Scientist: The target is the ATP-dependent Clp protease proteolytic subunit: MSYNYTAQGQYPTEAGLIPMVVENNGNGERSWDIYSRLLKERIVFLNGPVRDEMASVIVAQLLFLESESAEQPVSMYINSPGGSVTAGLSIYNTMEYISCPVNTIVLGQACSMGSFLAQAGTPGHRYVSSESRTMIHRASGGFGGFGGTTQQVELGIEDAVRHAAELSKINKRLTELYVHHNTAGKTFDEFIEIMKFDTFLSAQEAVEFGLADKVFRTKADLK

The starting minibinder is: DDDDDDDEELKLKELFEQHPDVIKKYAKKYFDDDDDDDDLEALKEIFKSPLNNDNDDDDDIVF

Predicted complex (target, then binder):
């Protein structure tokens, strides 16, 4: 579910059109935008950078699909470079909260928060396309600098240290969750070490590292 | 002179180097003591990147 309208002309859609499809269901026609039609099939898209607006839509879709059926799986298709930790955690927490199994299917890339969400899928149902790429690394950023006033240098240092402590806590917690979901027996320290730099994995390497369960090329492979 | 008491912005890298005792004091206050390598990397990240990244208003922690 991508946002089609941008106030600043940043990711415009072509001519502002959302593709429509028509479905004939016996005694009537029904028109859908393509994404609403795919949602009827319990398909959710995590496309592009993880941001609050995208995350709120995905959260709503997951909750809606659970209200329609608590037992049928949801399929989350992923092509994402990552993004906001808190936005991504809202999706993750919702994936854990609902009773539906969540299949994760990486189509293009799963980087950073994208890889975190991909590996959080229901055990046995975390799929990566044969040509997809997975990347893991440390979370970064989160401090806008001490630029407002220089009158109290020690308070500025304390605030910077407080933010560093928060960043450290977030990285430790994300690492613990990677360990929790890992199927190759990777340890906390192994994740800390490999996440010091951007670590890029092929689809097969992602499975071998325990970040996914199966490589697929065709839809028949997902059965 | 424009490096020093100028104004409203201090370079965090310089503060990290100039105030090790203050940083250590507050690191003891705010970090758990059980993971020194990660704690140090988080300190380095924050203090190396002074970053007024005005290019990017999504300046939450990214991952």
């Amino acid at each position: 579910m991508s946002y089609n309208y941008t106030a600043q002309g940043q990711y415009p859609t072509e001519a502002g059109l959302i593709p429509m499809v028509v479905e004939n269901n016996g005694n009537g026609e029904r028109s859908w935008d393509i994404y609403s039609r795919l949602l009827k099939e319990r398909i959710v898209f995590l496309n592009g950078p993880v941001r609050d607006e995208m995350a709120s839509v995905i959260v709503a879709q997951l909750l809606f699909l659970e209200s329609e059926s608590a037992e049928q799986p949801v399929s989350m298709y992923i092509n994402s470079p990552g993004g906001s930790v808190t936005a991504g955690l809202s999706i993750y927490n919702t994936m854990e909260y609902i009773s539906c199994p969540v299949n994760t299917i990486v189509l293009g890339q799963a980087c950073s928060m994208g890889s975190f969400l991909a590996q959080a899928g229901t055990p046995g149902h975390r799929y990566v396309s044969s040509e997809s790429r997975t990347m893991i690394h440390r979370a970064s950023g989160g401090f806008g600098g001490f630029g407002g006033t220089t009158q109290q240098v020690e308070l500025g240092i304390e605030d910077a240290v407080r933010h560093a402590a928060e960043l450290s806590k977030i990285n430790k917690r994300l690492t613990e969750l990677y360990v929790h979901h890992n199927t190759a027996g990777k340890t906390f320290d192994e994740f800390i070490e490999i996440m010091k730099f951007d670590t890029f994995l092929s689809a097969q390497e992602a499975v071998e590292f325990g970040l996914a369960d199966k490589v697929f090329r065709t839809k028949a492979d997902l059965k | 002179d424009d490096d020093d008491d100028d104004d409203e912005e201090l370079k965090l890298k310089e503060l990290f180097e100039q105030h090790p005792d203050v940083i250590k004091k507050y690191a003891k206050k705010y970090f758990d003591d059980d993971d020194d390598d990660d704690d140090l990397e988080a300190l380095k990240e924050i203090f190396k990147s002074p970053l007024n990244n005005d290019n990017d208003d999504d300046d939450d922690i990214v991952f």

Colleague: All structures and binding effects here are predicted from computer models, not measured.

Scientist: Where does L15A+I23F+A27G+D35E land relative to the starting binder?

Colleague: Below it, by prediction. Binder L15, I23 and A27 originally graze the target's V153, I157 and V161 patch, while D35 rests against target K172. Glycine may loosen the binder's second helix, but without a reliable pose the cause is uncertain.

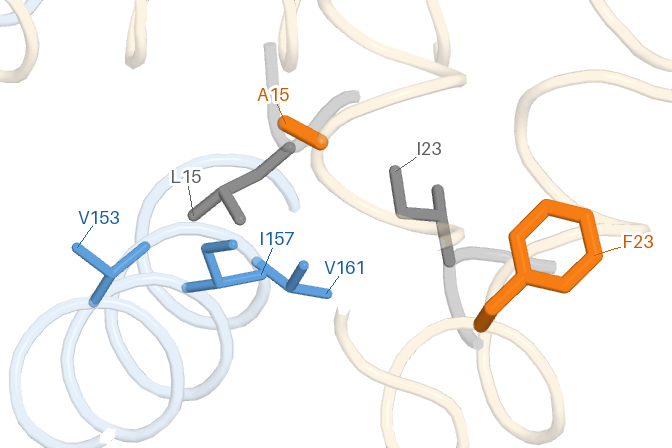
L15A and I23F near target V153, I157 and V161, with old side chains gray, new ones orange and target residues blue. Each close-up shows one of several predicted models, with close polar atoms joined by dashes; a bond that most other predictions lack is treated as absent in the text.

Scientist: What happens to affinity with E9D+K29E+Y30F+P50E?

Colleague: Predicted affinity falls. Target E158 originally forms a salt bridge with binder K29 and a hydrogen bond with Y30. The variant cannot be placed confidently, but reversing the charge and removing the hydroxyl would plausibly cost both.

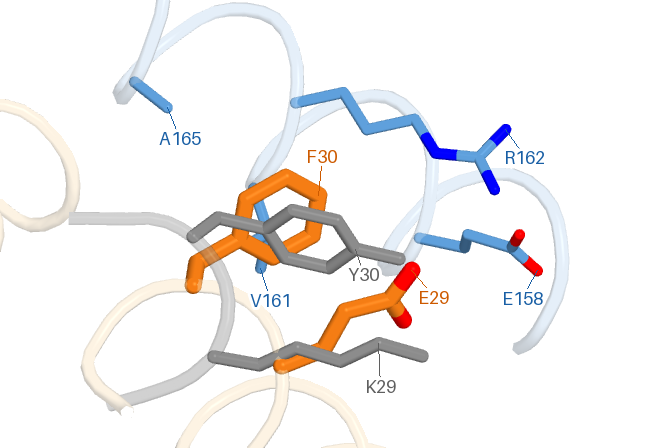
Y30F and K29E near target E158 and R162.

Scientist: Which direction does binding move with E9D+I46Q+F47L?

Colleague: Downward, in the model. Binder I46 nestles among target F143, A160, H163, A164 and L167, with F47 against target A160 and V161. No dependable pose emerges, though polar glutamine probably suits this largely hydrophobic surface poorly.

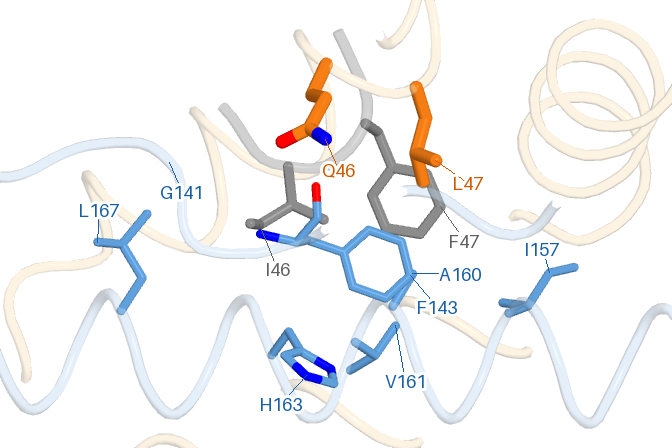
I46Q and F47L, overlaid on the earlier pose, near target F143, A160, V161 and L167.

Scientist: Would F31L+L51M+N52F+D60E bind more weakly or more strongly?

Colleague: More weakly, the prediction says. Binder loop residue F31 covers target V161, A164, A165 and S168, while the other three barely reach the target. Leucine may cover that helix less well, but the new pose is unresolved.

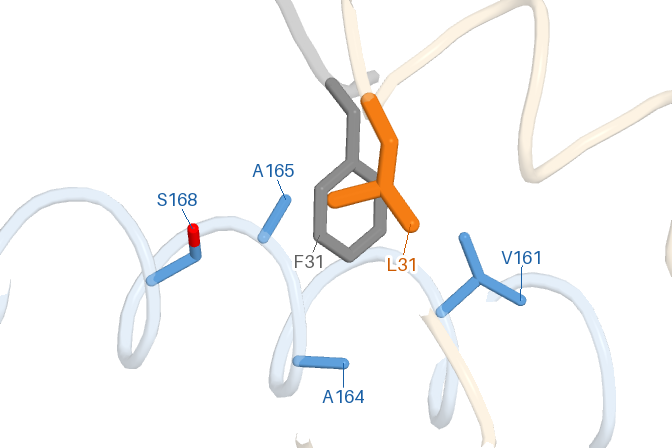
F31L near target V161, A164, A165 and S168.

Scientist: Where does P50A+I61F+V62Y land?

Colleague: Above the start in predicted binding, so it becomes the best design so far. In the binder's strand, F61 keeps isoleucine's contacts and adds target G141, H163 and E166, while Y62 preserves the backbone hydrogen bond to target S140. Binder A50 settles against target F143 and F146, where proline only skimmed the loop. Broader packing may outweigh binder K25's lost salt bridge to target E154, though no single mutation can take credit.

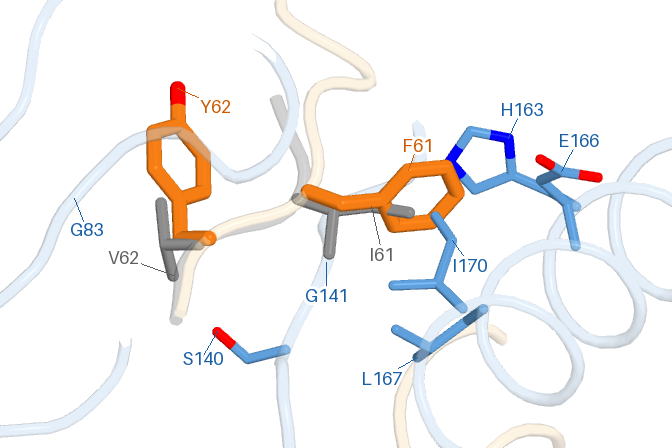
I61F and V62Y near target S140, H163, E166 and L167.

Scientist: What happens to affinity when H19M+F63W is added?

Colleague: Computed affinity falls sharply. Binder H19 touches target I157, and the terminal F63 fills a target pocket including M113, F116, L174 and Y178. Tryptophan might crowd it, but there is no trustworthy pose to check.

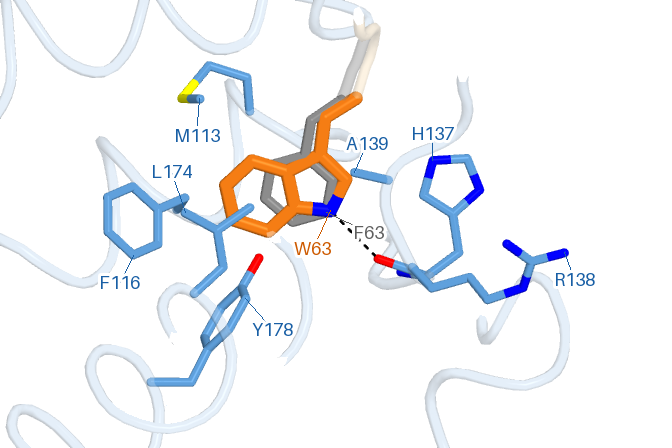
F63W among target M113, F116, L174 and Y178.

Scientist: Which way does binding move with L15W+F63Y?

Colleague: Downward, as modelled. In the binder's first helix, W15 keeps target F146 and adds I157. Binder Y63 retains the pocket contacts, reaches target M195 and hydrogen-bonds to Y178. These gains do not explain the decline.

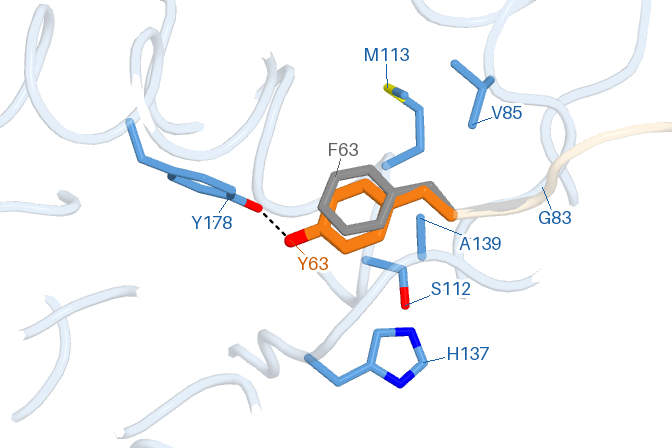
F63Y among target M113, H137 and Y178.

Scientist: Would I23F+S49D+F63W be weaker or stronger?

Colleague: Weaker is the prediction. Binder F23 gains packing against target I157 and V161, but D49 loses serine's hydrogen bond to the target F143 backbone. Binder W63 loses the backbone bond to target M113 while gaining a bond to H137, and the pose shifts. Either loss could contribute.

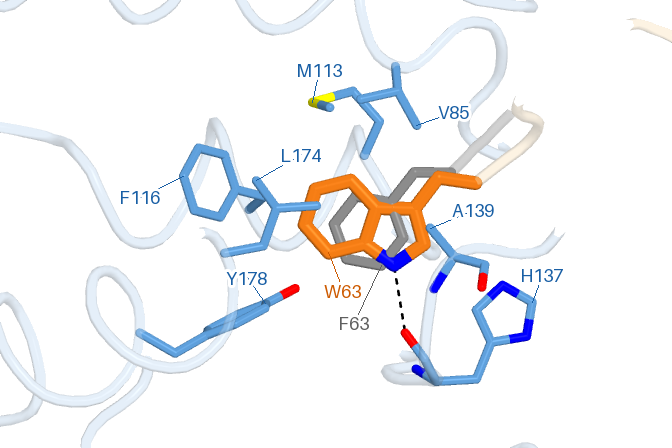
F63W among target M113, F116 and H137.

Scientist: Where does Y26H+A42N+F63L land against the best design so far?

Colleague: Far below it, by prediction. Beforehand, binder Y26 hydrogen-bonds to target E154, A42 lies against target A164, L167 and S168, and F63 occupies the pocket. With all three changed and no reliable placement, the cause stays open.

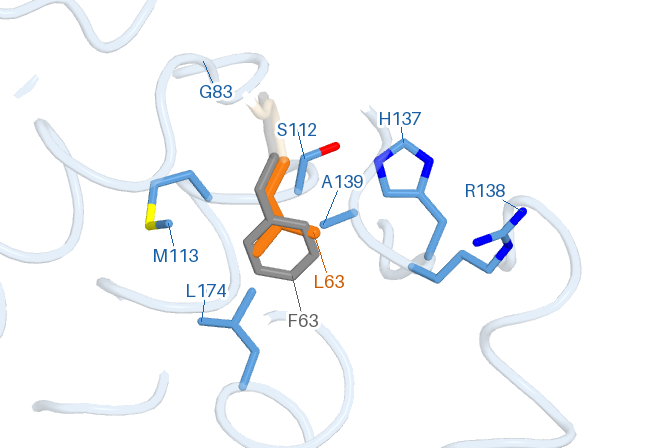
F63L among target M113, A139 and L174.

Scientist: What does E41N+D56S do to affinity?

Colleague: Predicted affinity holds about steady, and the mutations are not kept. Binder residue 41 still leans on target R138, and loop residue 56 still grazes target G144, suggesting that neither negative charge matters much.

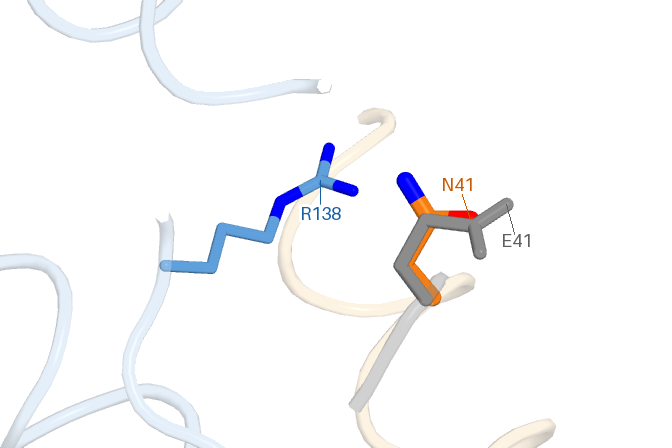
E41N beside target R138.

Scientist: Which direction does binding take with D36N+L43F+S49E?

Colleague: Steeply downward, in the model. Binder residue 36 stays off the interface, and F43 meets target V161 and A164 as leucine does. Binder E49 loses the hold on target G142 and F143, as aspartate does, so this loop may prefer a small, neutral partner. The bulkier F43 could also contribute, since neighboring A42 loses packing.

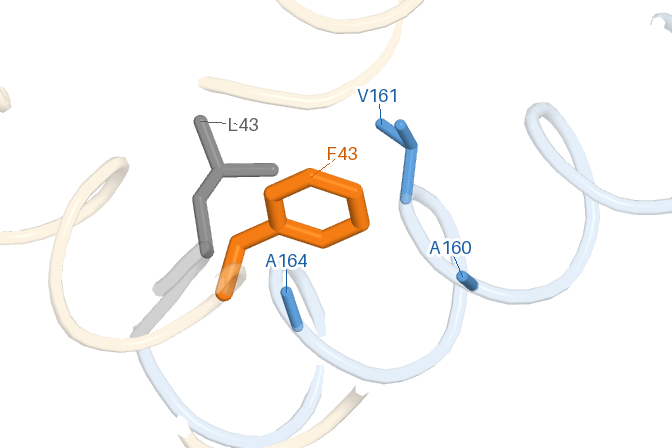
L43F near target A160, V161 and A164.

Scientist: Would F31Y+D38Y bind more weakly or more strongly?

Colleague: It is expected to bind more weakly. Binder Y31 gains hydrogen bonds to target S168 and the A164 backbone but leaves V161. Binder Y38 gives up aspartate's salt bridge to target R138 and its contact with I192. The new bonds apparently do not compensate.

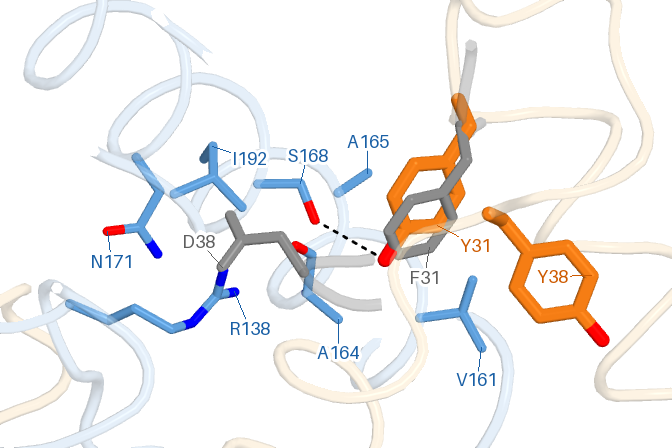
F31Y and D38Y near target R138, V161, S168 and I192.

Scientist: Where does A42Y+D59R land?

Colleague: Above the best design so far, by prediction, so both mutations carry forward. On the binder's third helix, Y42 trades target A164 for R138 and N171, hydrogen-bonding to the latter. Binder loop residue R59 loses aspartate's bond to target G144 but forms a salt bridge with target D159. Longer reach and complementary charge may both help, although binder K29 loses its salt bridge.

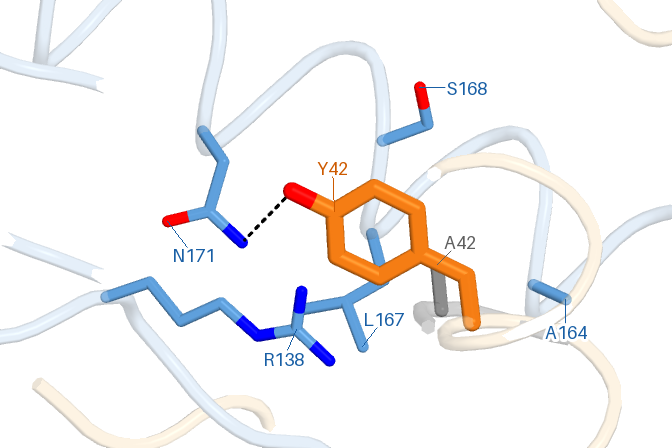
A42Y near target R138, L167, S168 and N171.

Scientist: What happens to affinity with H19Y+D58V+D60G+F63M?

Colleague: Predicted affinity rises, making this the best design so far. Binder Y19 keeps target V153 and I157, and G60 keeps the backbone bond to target G142. Binder V58 swaps backbone bonds for packing against target G142 and F143. Binder M63 stays anchored in the pocket but no longer touches target V85, H137 or Y178. Methionine's flexibility or shedding two negative charges might help, but their effects are not separated.

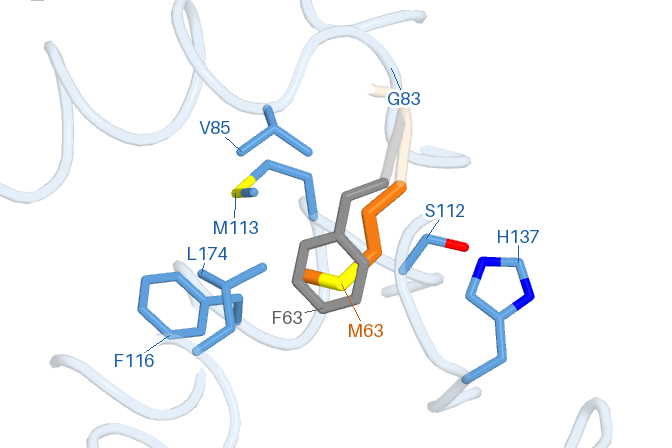
F63M among target M113, F116 and L174.

Scientist: Which way does binding move with I23F+Y26M+Y30D+Y62N?

Colleague: Far downward, as computed. Binder F23, M26 and N62 preserve the earlier contacts, but D30 loses tyrosine's hydrogen bond to target E158 and most of its packing. A carboxylate near that glutamate may also be repelled. Binder R59 loses its salt bridge too.

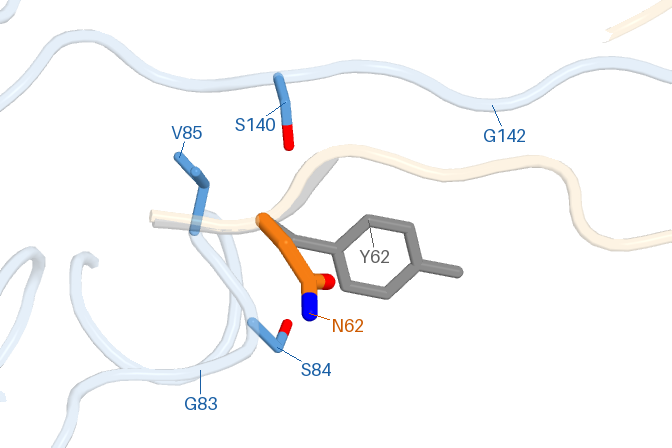
Y62N near target G83 and S140.

Scientist: Which design is best overall?

Colleague: The one combining P50A+I61F+V62Y, A42Y+D59R and H19Y+D58V+D60G+F63M. Its interface is confidently modelled, and its predicted binding is far better than the start's: DDDDDDDEELKLKELFEQYPDVIKKYAKKYFDDDDDDDDLEYLKEIFKSALNNDNDDVRGFYM

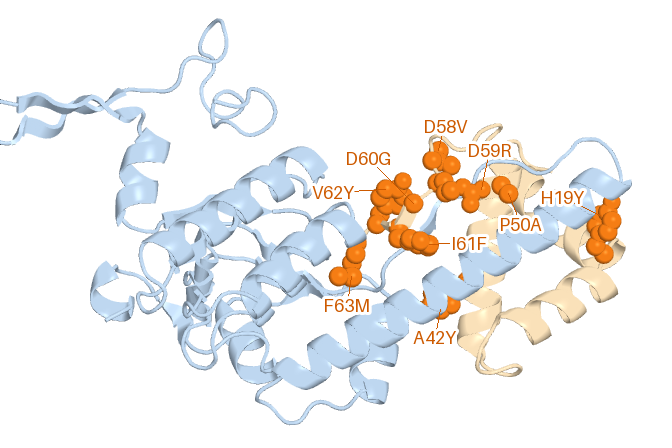
The final complex, with the target pale blue, the binder pale orange and side chains that differ from the start as orange spheres.

Scientist: What does this target want from a binder?

Colleague: The predictions favor a binder tail, residues 60 to 63, that pairs its backbone with target G142, V85, S140, G83 and M113. It carries phenylalanine at 61 and methionine or phenylalanine in the pocket at 63.

Along the target helix, they favor hydrophobic binder side chains at F31, L43, I46 and F47, bordered by polar partners: Y30 for target E158, Y42 for target N171 and R59 for target D159. Small binder residues S49 and A50 suit the target loop around F143.

They discourage acids at binder 30 and 49, glutamine at 46, phenylalanine at 23, and tryptophan, tyrosine or leucine at 63. Every variant combines mutations, so each of these preferences remains an inference.